# Nanobody mutations against a DinB-like domain-containing protein

The target is a DinB-like domain-containing protein from Lewinellaceae.

Target sequence: MTQFDILLATRKNLIKICKDLTDEQLNRIPPGFNNNIIWNLGHVIATMEGLTYGLSGLPSPSGKEFIQRYRKGTKPEVSVGKEEIEEIFSSLITSVRRLREDWDGLDFSNFREYPTSYGITLRDVEDALTFNSVHEAMHLGTVIALNKLV

Starting nanobody, numbered sequentially rather than by an antibody scheme: EVQLVESGGGVVQPGGSLRLSCAASGFAFEMTDMYWYRQAAGIERELIASISDGGKTDYVDSVKGRFTISRDNSENTMYLQMNSLRAEDTGLYYCTAGGWLTDFPPRKEDFPYWGQGTLVTVSS

Predicted starting complex, target first:
Amino acid sequence: MTQFDILLATRKNLIKICKDLTDEQLNRIPPGFNNNIIWNLGHVIATMEGLTYGLSGLPSPSGKEFIQRYRKGTKPEVSVGKEEIEEIFSSLITSVRRLREDWDGLDFSNFREYPTSYGITLRDVEDALTFNSVHEAMHLGTVIALNKLV
Amino acid sequence: EVQLVESGGGVVQPGGSLRLSCAASGFAFEMTDMYWYRQAAGIERELIASISDGGKTDYVDSVKGRFTISRDNSENTMYLQMNSLRAEDTGLYYCTAGGWLTDFPPRKEDFPYWGQGTLVTVSS
């Protein structure tokens, strides 16, 4: 499916931009921002899983604690340590591959509609996957901007 | 199908109180941000209060301190407690829902669903 190819490409670009940044740079919140690069990386993982698994009533592969740390409405409260940074970087790729595998193996048909203030309603998991590509592109743009300031 | 039904409007005297309800169905209410808008005669709808899926609230200055927005995720219902009502609070009150917000400011035209509204009249 083209949606998974696009999503994986977005994740690879996030890694390419961020791979040489220090832990301090990943954690830095520049003036005018309420978050940092590492939060954005965790956030794309958490949101993809929320929009697909979460809205379908399925457990998120990254687990409830990860989702709660990076879901919509959160912000960095403490510095993220090296072990968690490494986990997030690994999960950028593996979370997409896991969803691709689960797409054929799990039942997403219990999907609950999700109205957005973006001007559309997500009616099924295919809508959610497609919208997630837009959401992750926005966060890629944010990471590009933050990278210029860290 | 997404449905939003406002209730609780009525006629009150200045200084009075009303509690509005927005009953929601057909979507993931507990994951969705909720909003109250007000439309006075001859004026476009204006945002007056919002509550995030996590419970974070925001208000416009004209109602701050008088109105309280709240939600009950177990009942799929949002509320607006309106105290110290004034003549200028008269209008049709609408609820709407919009889950994830982007970096773009939401406009009323961007919300896909609206209730039919509940009328509040504050007689002087």

All structures and binding effects here are computed predictions, not laboratory measurements.

## p.Phe27Lys + p.Glu30Trp

What happens when the binder's CDR1 takes lysine at 27 and tryptophan at 30? The pair is predicted to diminish binding, so the start remains the working design. Binder Phe27 rests against target Pro115, and binder Glu30 forms a salt bridge with target Arg112. The variant has no reliable pose, and either the lost ring or the lost negative charge could be responsible.

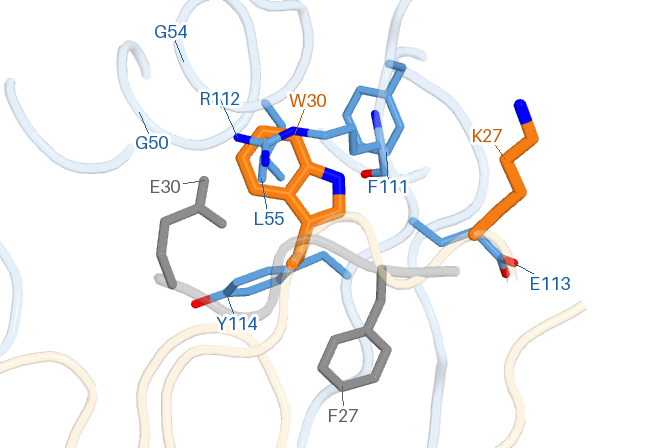
p.Phe27Lys + p.Glu30Trp laid onto the earlier pose, with old side chains gray, new ones orange and target residues, including Arg112 and Glu113, blue. The close-ups each come from a single predicted structure, whose polar contacts are dashed; the text follows the consensus of the predictions, so the two can differ.

## p.Gly98Leu

How does the design fare with leucine replacing Gly98 in CDR3? This mutation is predicted to boost binding greatly, and it enters the working design. Glycine only grazes target Pro115, Thr116 and Ser117, whereas leucine packs against them, probably filling empty space beside the target strand.

Nearby, binder Met31 gains contact with target Gly50, and binder Thr32 with target Tyr114. The gain comes even though binder Val2, Phe27 and Asp110 let go of target Glu113, Pro115 and Gly119, respectively.

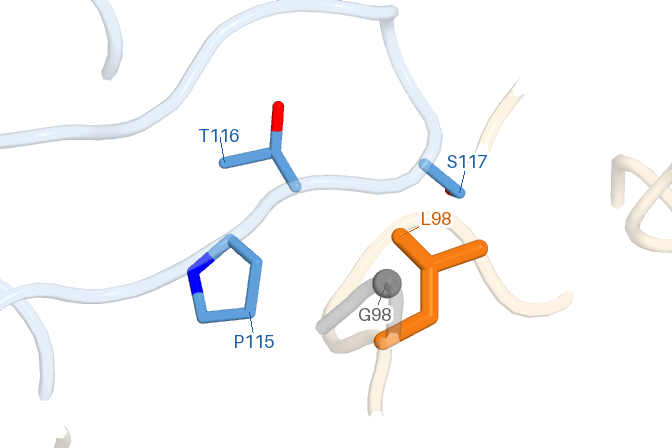
p.Gly98Leu beside target Pro115, Thr116 and Ser117.

## p.Met31Gln

What does glutamine do in place of CDR1's Met31? It is predicted to diminish binding sharply, so methionine stays. Met31 lies against the target's helical Gly50 and Leu55 and makes a backbone hydrogen bond to target Tyr114. The variant cannot be placed with confidence. Glutamine is similar in length, but its polar amide presumably suits this nonpolar patch poorly.

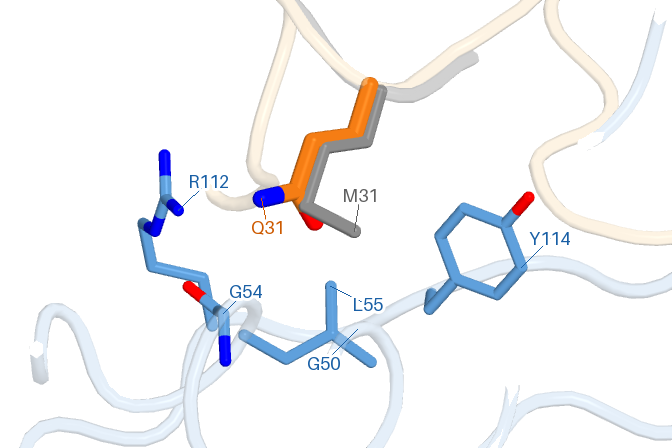
p.Met31Gln laid onto the earlier pose, near target Gly50, Gly54 and Leu55.

## p.Leu98Ile + p.Trp100Phe

And if CDR3 receives isoleucine at 98 and phenylalanine at 100? Predicted binding diminishes, and neither is kept. Isoleucine retains target Ser117 but gives up leucine's packing with Pro115 and Thr116. Binder Trp100 touches target Thr47, Lys72 and Tyr114, with backbone hydrogen bonds to Tyr114 and Ser117, while phenylalanine merely brushes Lys72 and Tyr114. Both sites lose contact, so this round cannot single out either.

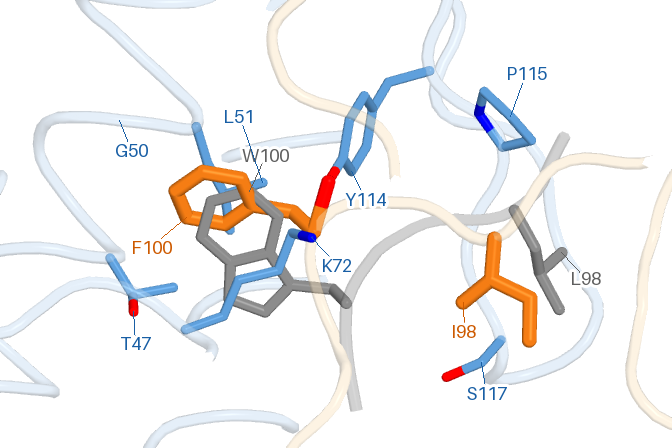
p.Leu98Ile + p.Trp100Phe with target Thr47, Lys72, Tyr114, Pro115 and Ser117.

## p.Ala97Ile

What comes of enlarging Ala97, at the base of CDR3, to isoleucine? Binding is predicted to diminish greatly, and the working design keeps alanine. That residue hardly reaches target Pro115, and the variant yields no dependable pose. The contacts leave this unexplained, although a bulky branch might disturb the base of the binder's loop.

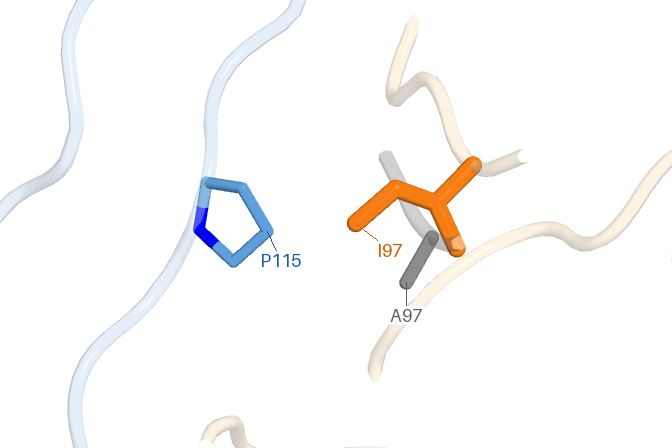
p.Ala97Ile near target Pro115.

## p.Glu30Asp + p.Thr32Met

Which way does binding move with aspartate at 30 and methionine at 32 in CDR1? Together they are predicted to diminish it, and the pair is set aside. Aspartate preserves the salt bridge to target Arg112, and methionine, like threonine, meets target Tyr114 and Pro115. The losses lie next door, where target Glu113 no longer packs with binder Phe27 or bonds to the backbone of binder Ala28. A shift in CDR1 may be the cause.

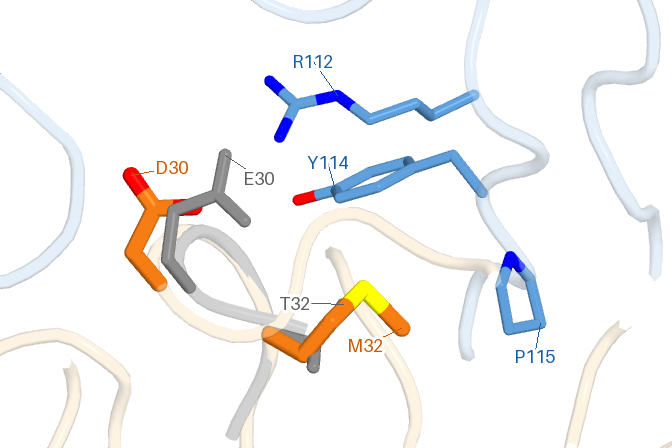
p.Glu30Asp + p.Thr32Met beside target Arg112, Tyr114 and Pro115.

## p.Gly99Tyr

What follows when CDR3's Gly99 becomes tyrosine? The mutation is predicted to diminish binding severely, so glycine remains. Gly99 hydrogen-bonds, backbone to backbone, with target Pro115 and Ser117, while no convincing pose emerges with tyrosine. Such a close approach of main chains probably leaves little room for a ring.

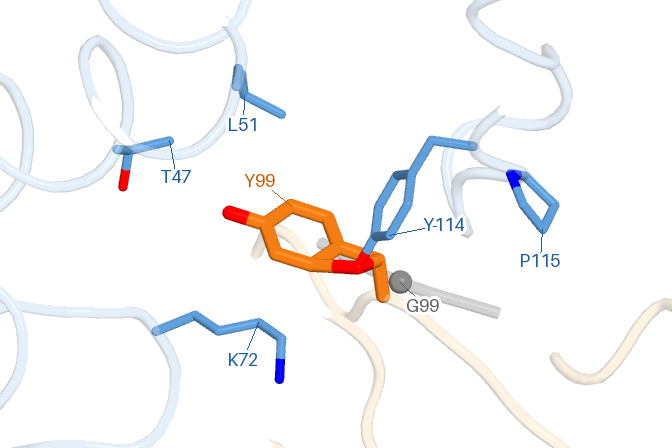
p.Gly99Tyr with target Thr47, Leu51, Lys72, Tyr114 and Pro115.

## p.Trp100Ser + p.Leu101Ile

How do serine at 100 and isoleucine at 101 perform in CDR3? They are predicted to boost binding, and both join the working design. Serine gives up tryptophan's packing and backbone bonds, only skimming target Lys72, Tyr114 and Ser117. Where leucine touches target Tyr118 and His135, isoleucine reaches Thr47, Leu51, Tyr114, Thr116, Phe131 and His135, keeping the backbone bond to Ser117.

Binder Gly99 adds a bond to target Ser117, and binder Thr102 and Tyr113 pick up target Met138 and Glu113, respectively. The smaller residue at 100 may let its hydrophobic neighbour settle against the target's rings, but neither mutation is tested alone.

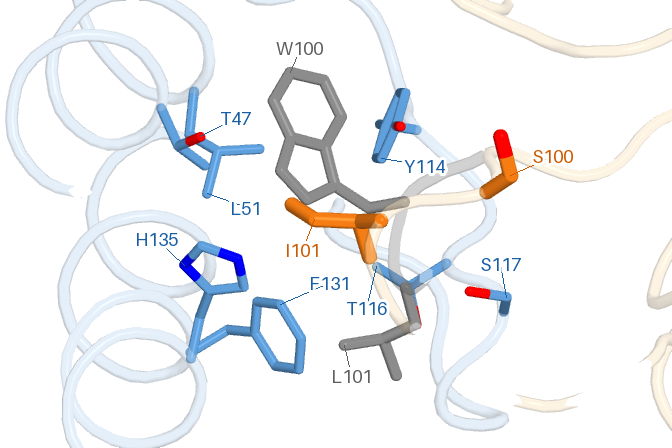
p.Trp100Ser + p.Leu101Ile among target Tyr114, Thr116, Ser117, Phe131 and His135.

## p.Leu98Pro

What is the effect of proline at CDR3 position 98? Modelled binding diminishes steeply, and leucine is retained. Leucine's packing along target Pro115, Thr116 and Ser117 gives way to an uncertain pose. Proline has less reach and constrains the backbone, which could also misalign the hydrogen bonds of binder Gly99.

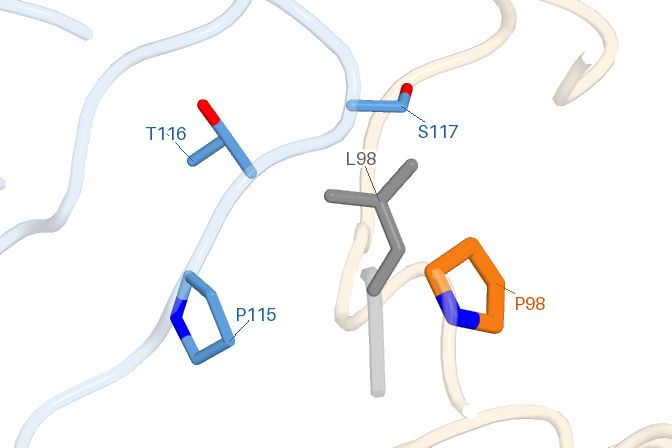
p.Leu98Pro beside target Pro115, Thr116 and Ser117.

## p.Glu30Asp + p.Phe104His

What if aspartate at CDR1 position 30 comes with histidine at CDR3 position 104? This combination is predicted to boost binding and is carried forward. The salt bridge to target Arg112 persists. Phenylalanine lies against target Tyr118 and Met138, but histidine finds no lasting partner. Binder Ile101 also loses target Leu51, and binder Thr102 loses target Met138. These contacts do not explain the gain, and neither mutation can claim it alone.

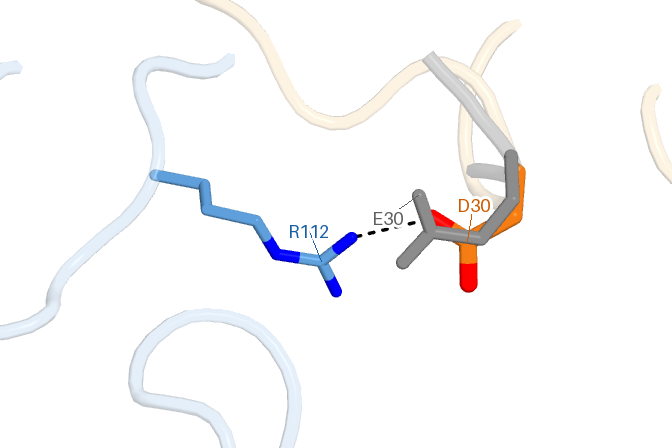
p.Glu30Asp beside target Arg112.

## p.Ala28Gln + p.Ile101Val

Where do glutamine at CDR1 position 28 and valine at CDR3 position 101 lead? They are predicted to diminish binding greatly, leaving the working design unchanged. Glutamine keeps target Arg112 and reaches Leu55, but lacks alanine's backbone bond to target Glu113. Valine holds target Ser117 and Phe131 while trading Thr116 and His135 for Tyr118. Binder Asp30 loses its salt bridge and binder Phe27 and Thr32 their packing, suggesting that both loops fit less well.

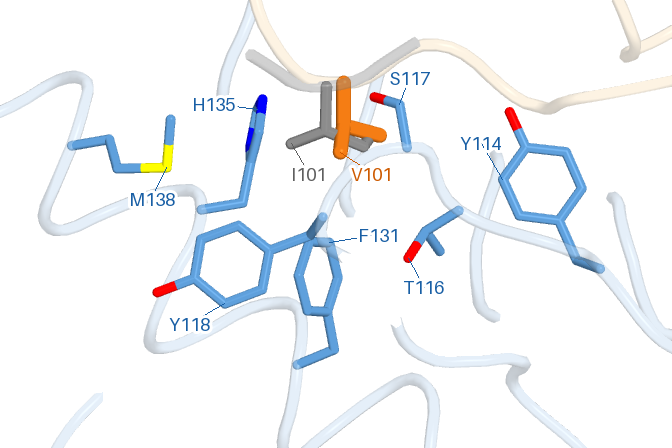
p.Ile101Val with target Thr116, Ser117, Tyr118, Phe131 and His135.

## p.Thr32Ile + p.Tyr113Val

How about isoleucine at CDR1 position 32 with valine at CDR3 position 113? Predicted binding diminishes sharply, and both are dropped. Isoleucine keeps threonine's contact with target Pro115 and adds Tyr114. Binder Tyr113 hydrogen-bonds to target Glu113 and leans on Pro115, whereas valine, shorter and without a hydroxyl, makes no stable contact. Binder Phe27 also loses target Glu113. The missing tyrosine is a plausible cause, though this round does not isolate it.

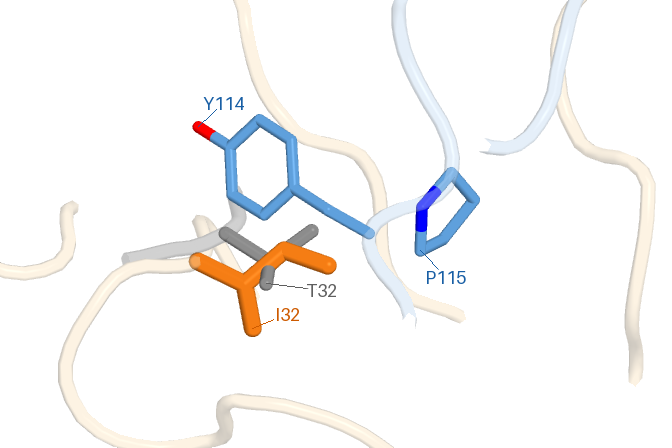
p.Thr32Ile beside target Tyr114 and Pro115.

## p.Phe27Arg

What does arginine bring to CDR1 position 27? It is predicted to diminish binding greatly, so phenylalanine stays. The ring rests against target Glu113, and although arginine might in principle pair with that acid, no trustworthy pose results. As with the earlier lysine variant, a positive charge may be a poor substitute for a flat hydrophobic surface.

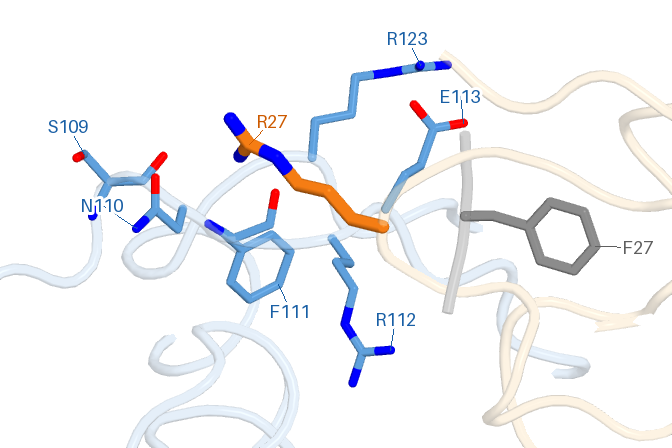
p.Phe27Arg laid onto the earlier pose, near target Arg112, Glu113 and Arg123.

## p.Ala28Asn

How does asparagine compare with alanine at CDR1 position 28? Binding is expected to diminish steeply, and alanine is kept. The backbone bond to target Glu113 survives, but packing moves from target Arg112 to Leu55. Binder Asp30 loses its salt bridge, and binder Gly99 loses a bond to target Ser117. The glutamine variant also lacks that bridge, suggesting that larger side chains here displace CDR1.

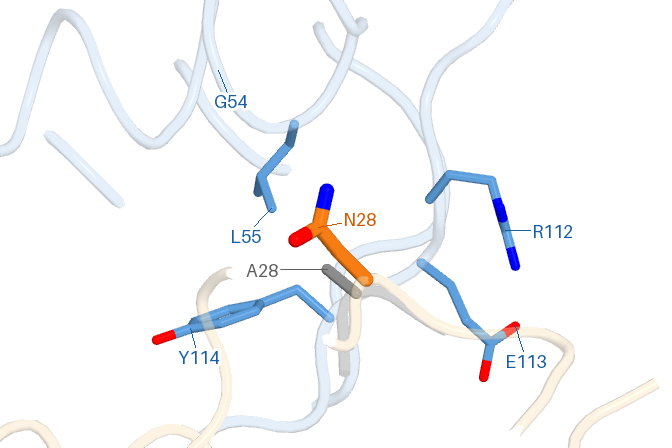
p.Ala28Asn with target Leu55, Arg112 and Glu113.

## p.Met31Ser + p.Asp33Trp

What results from serine at 31 and tryptophan at 33 in CDR1? The pair is predicted to diminish binding severely and is not adopted. Binder Met31 covers target Gly50, Gly54 and Leu55, and binder Asp33 forms a salt bridge with target Lys72. The variant's placement is unresolved. Losing the hydrophobic cover, the charge pair or both could account for the outcome.

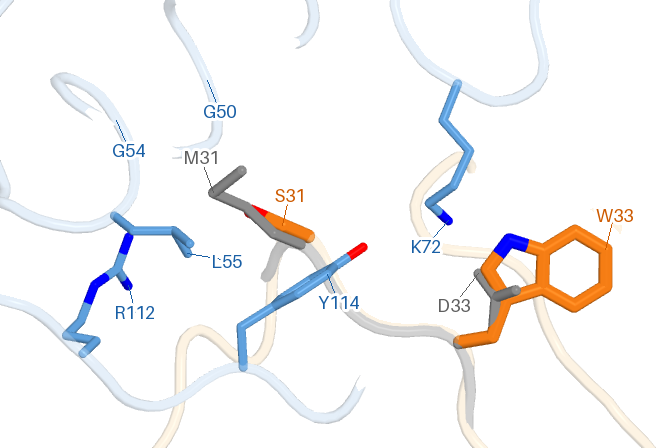
p.Met31Ser + p.Asp33Trp laid onto the earlier pose, near target Gly50, Gly54, Leu55 and Lys72.

## p.Glu30Asp + p.Gly98Leu + p.Trp100Ser + p.Leu101Ile + p.Phe104His

The best design overall carries these mutations, which together are predicted to boost binding greatly over the start. Its interface is modelled with confidence.

Final sequence: EVQLVESGGGVVQPGGSLRLSCAASGFAFDMTDMYWYRQAAGIERELIASISDGGKTDYVDSVKGRFTISRDNSENTMYLQMNSLRAEDTGLYYCTALGSITDHPPRKEDFPYWGQGTLVTVSS

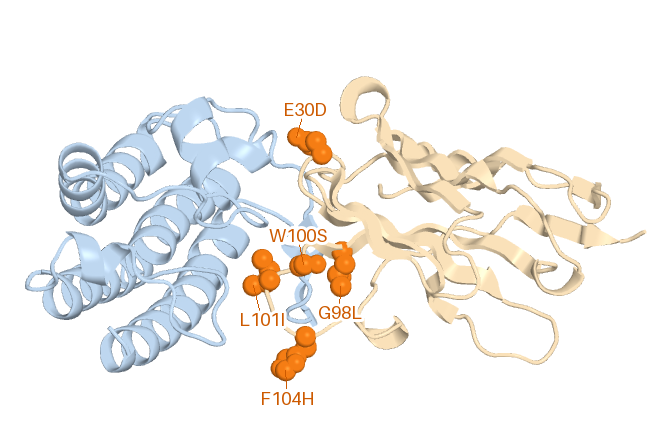
The whole final complex, with the target pale blue, the binder pale orange and side chains that differ from the start as orange spheres.

What, then, does this target want from a binder? The predictions favor a CDR3 that lies closely along target Pro115 to Ser117, with leucine at binder position 98 for packing and glycine at 99 for backbone pairing. They favor isoleucine at 101 against target Phe131 and His135, accompanied by a small serine at 100, and tyrosine at 113 to reach target Glu113 and Pro115.

In CDR1, the preferred pattern is an aromatic ring at 27, a small alanine at 28, hydrophobic methionine at 31 against the target helix, and threonine at 32. Acidic binder residues meet the target's positive charges: Asp30 pairs with Arg112, Asp33 with Lys72, and CDR2's Asp53, which is never varied, with Arg71 and Lys72.

The predictions argue against positive charge at binder position 27, added bulk at 28, 97 or 99, polar residues at 31 and proline at 98. They also warn that a new side-chain contact may be a poor trade when neighbouring salt bridges or backbone bonds are lost with it.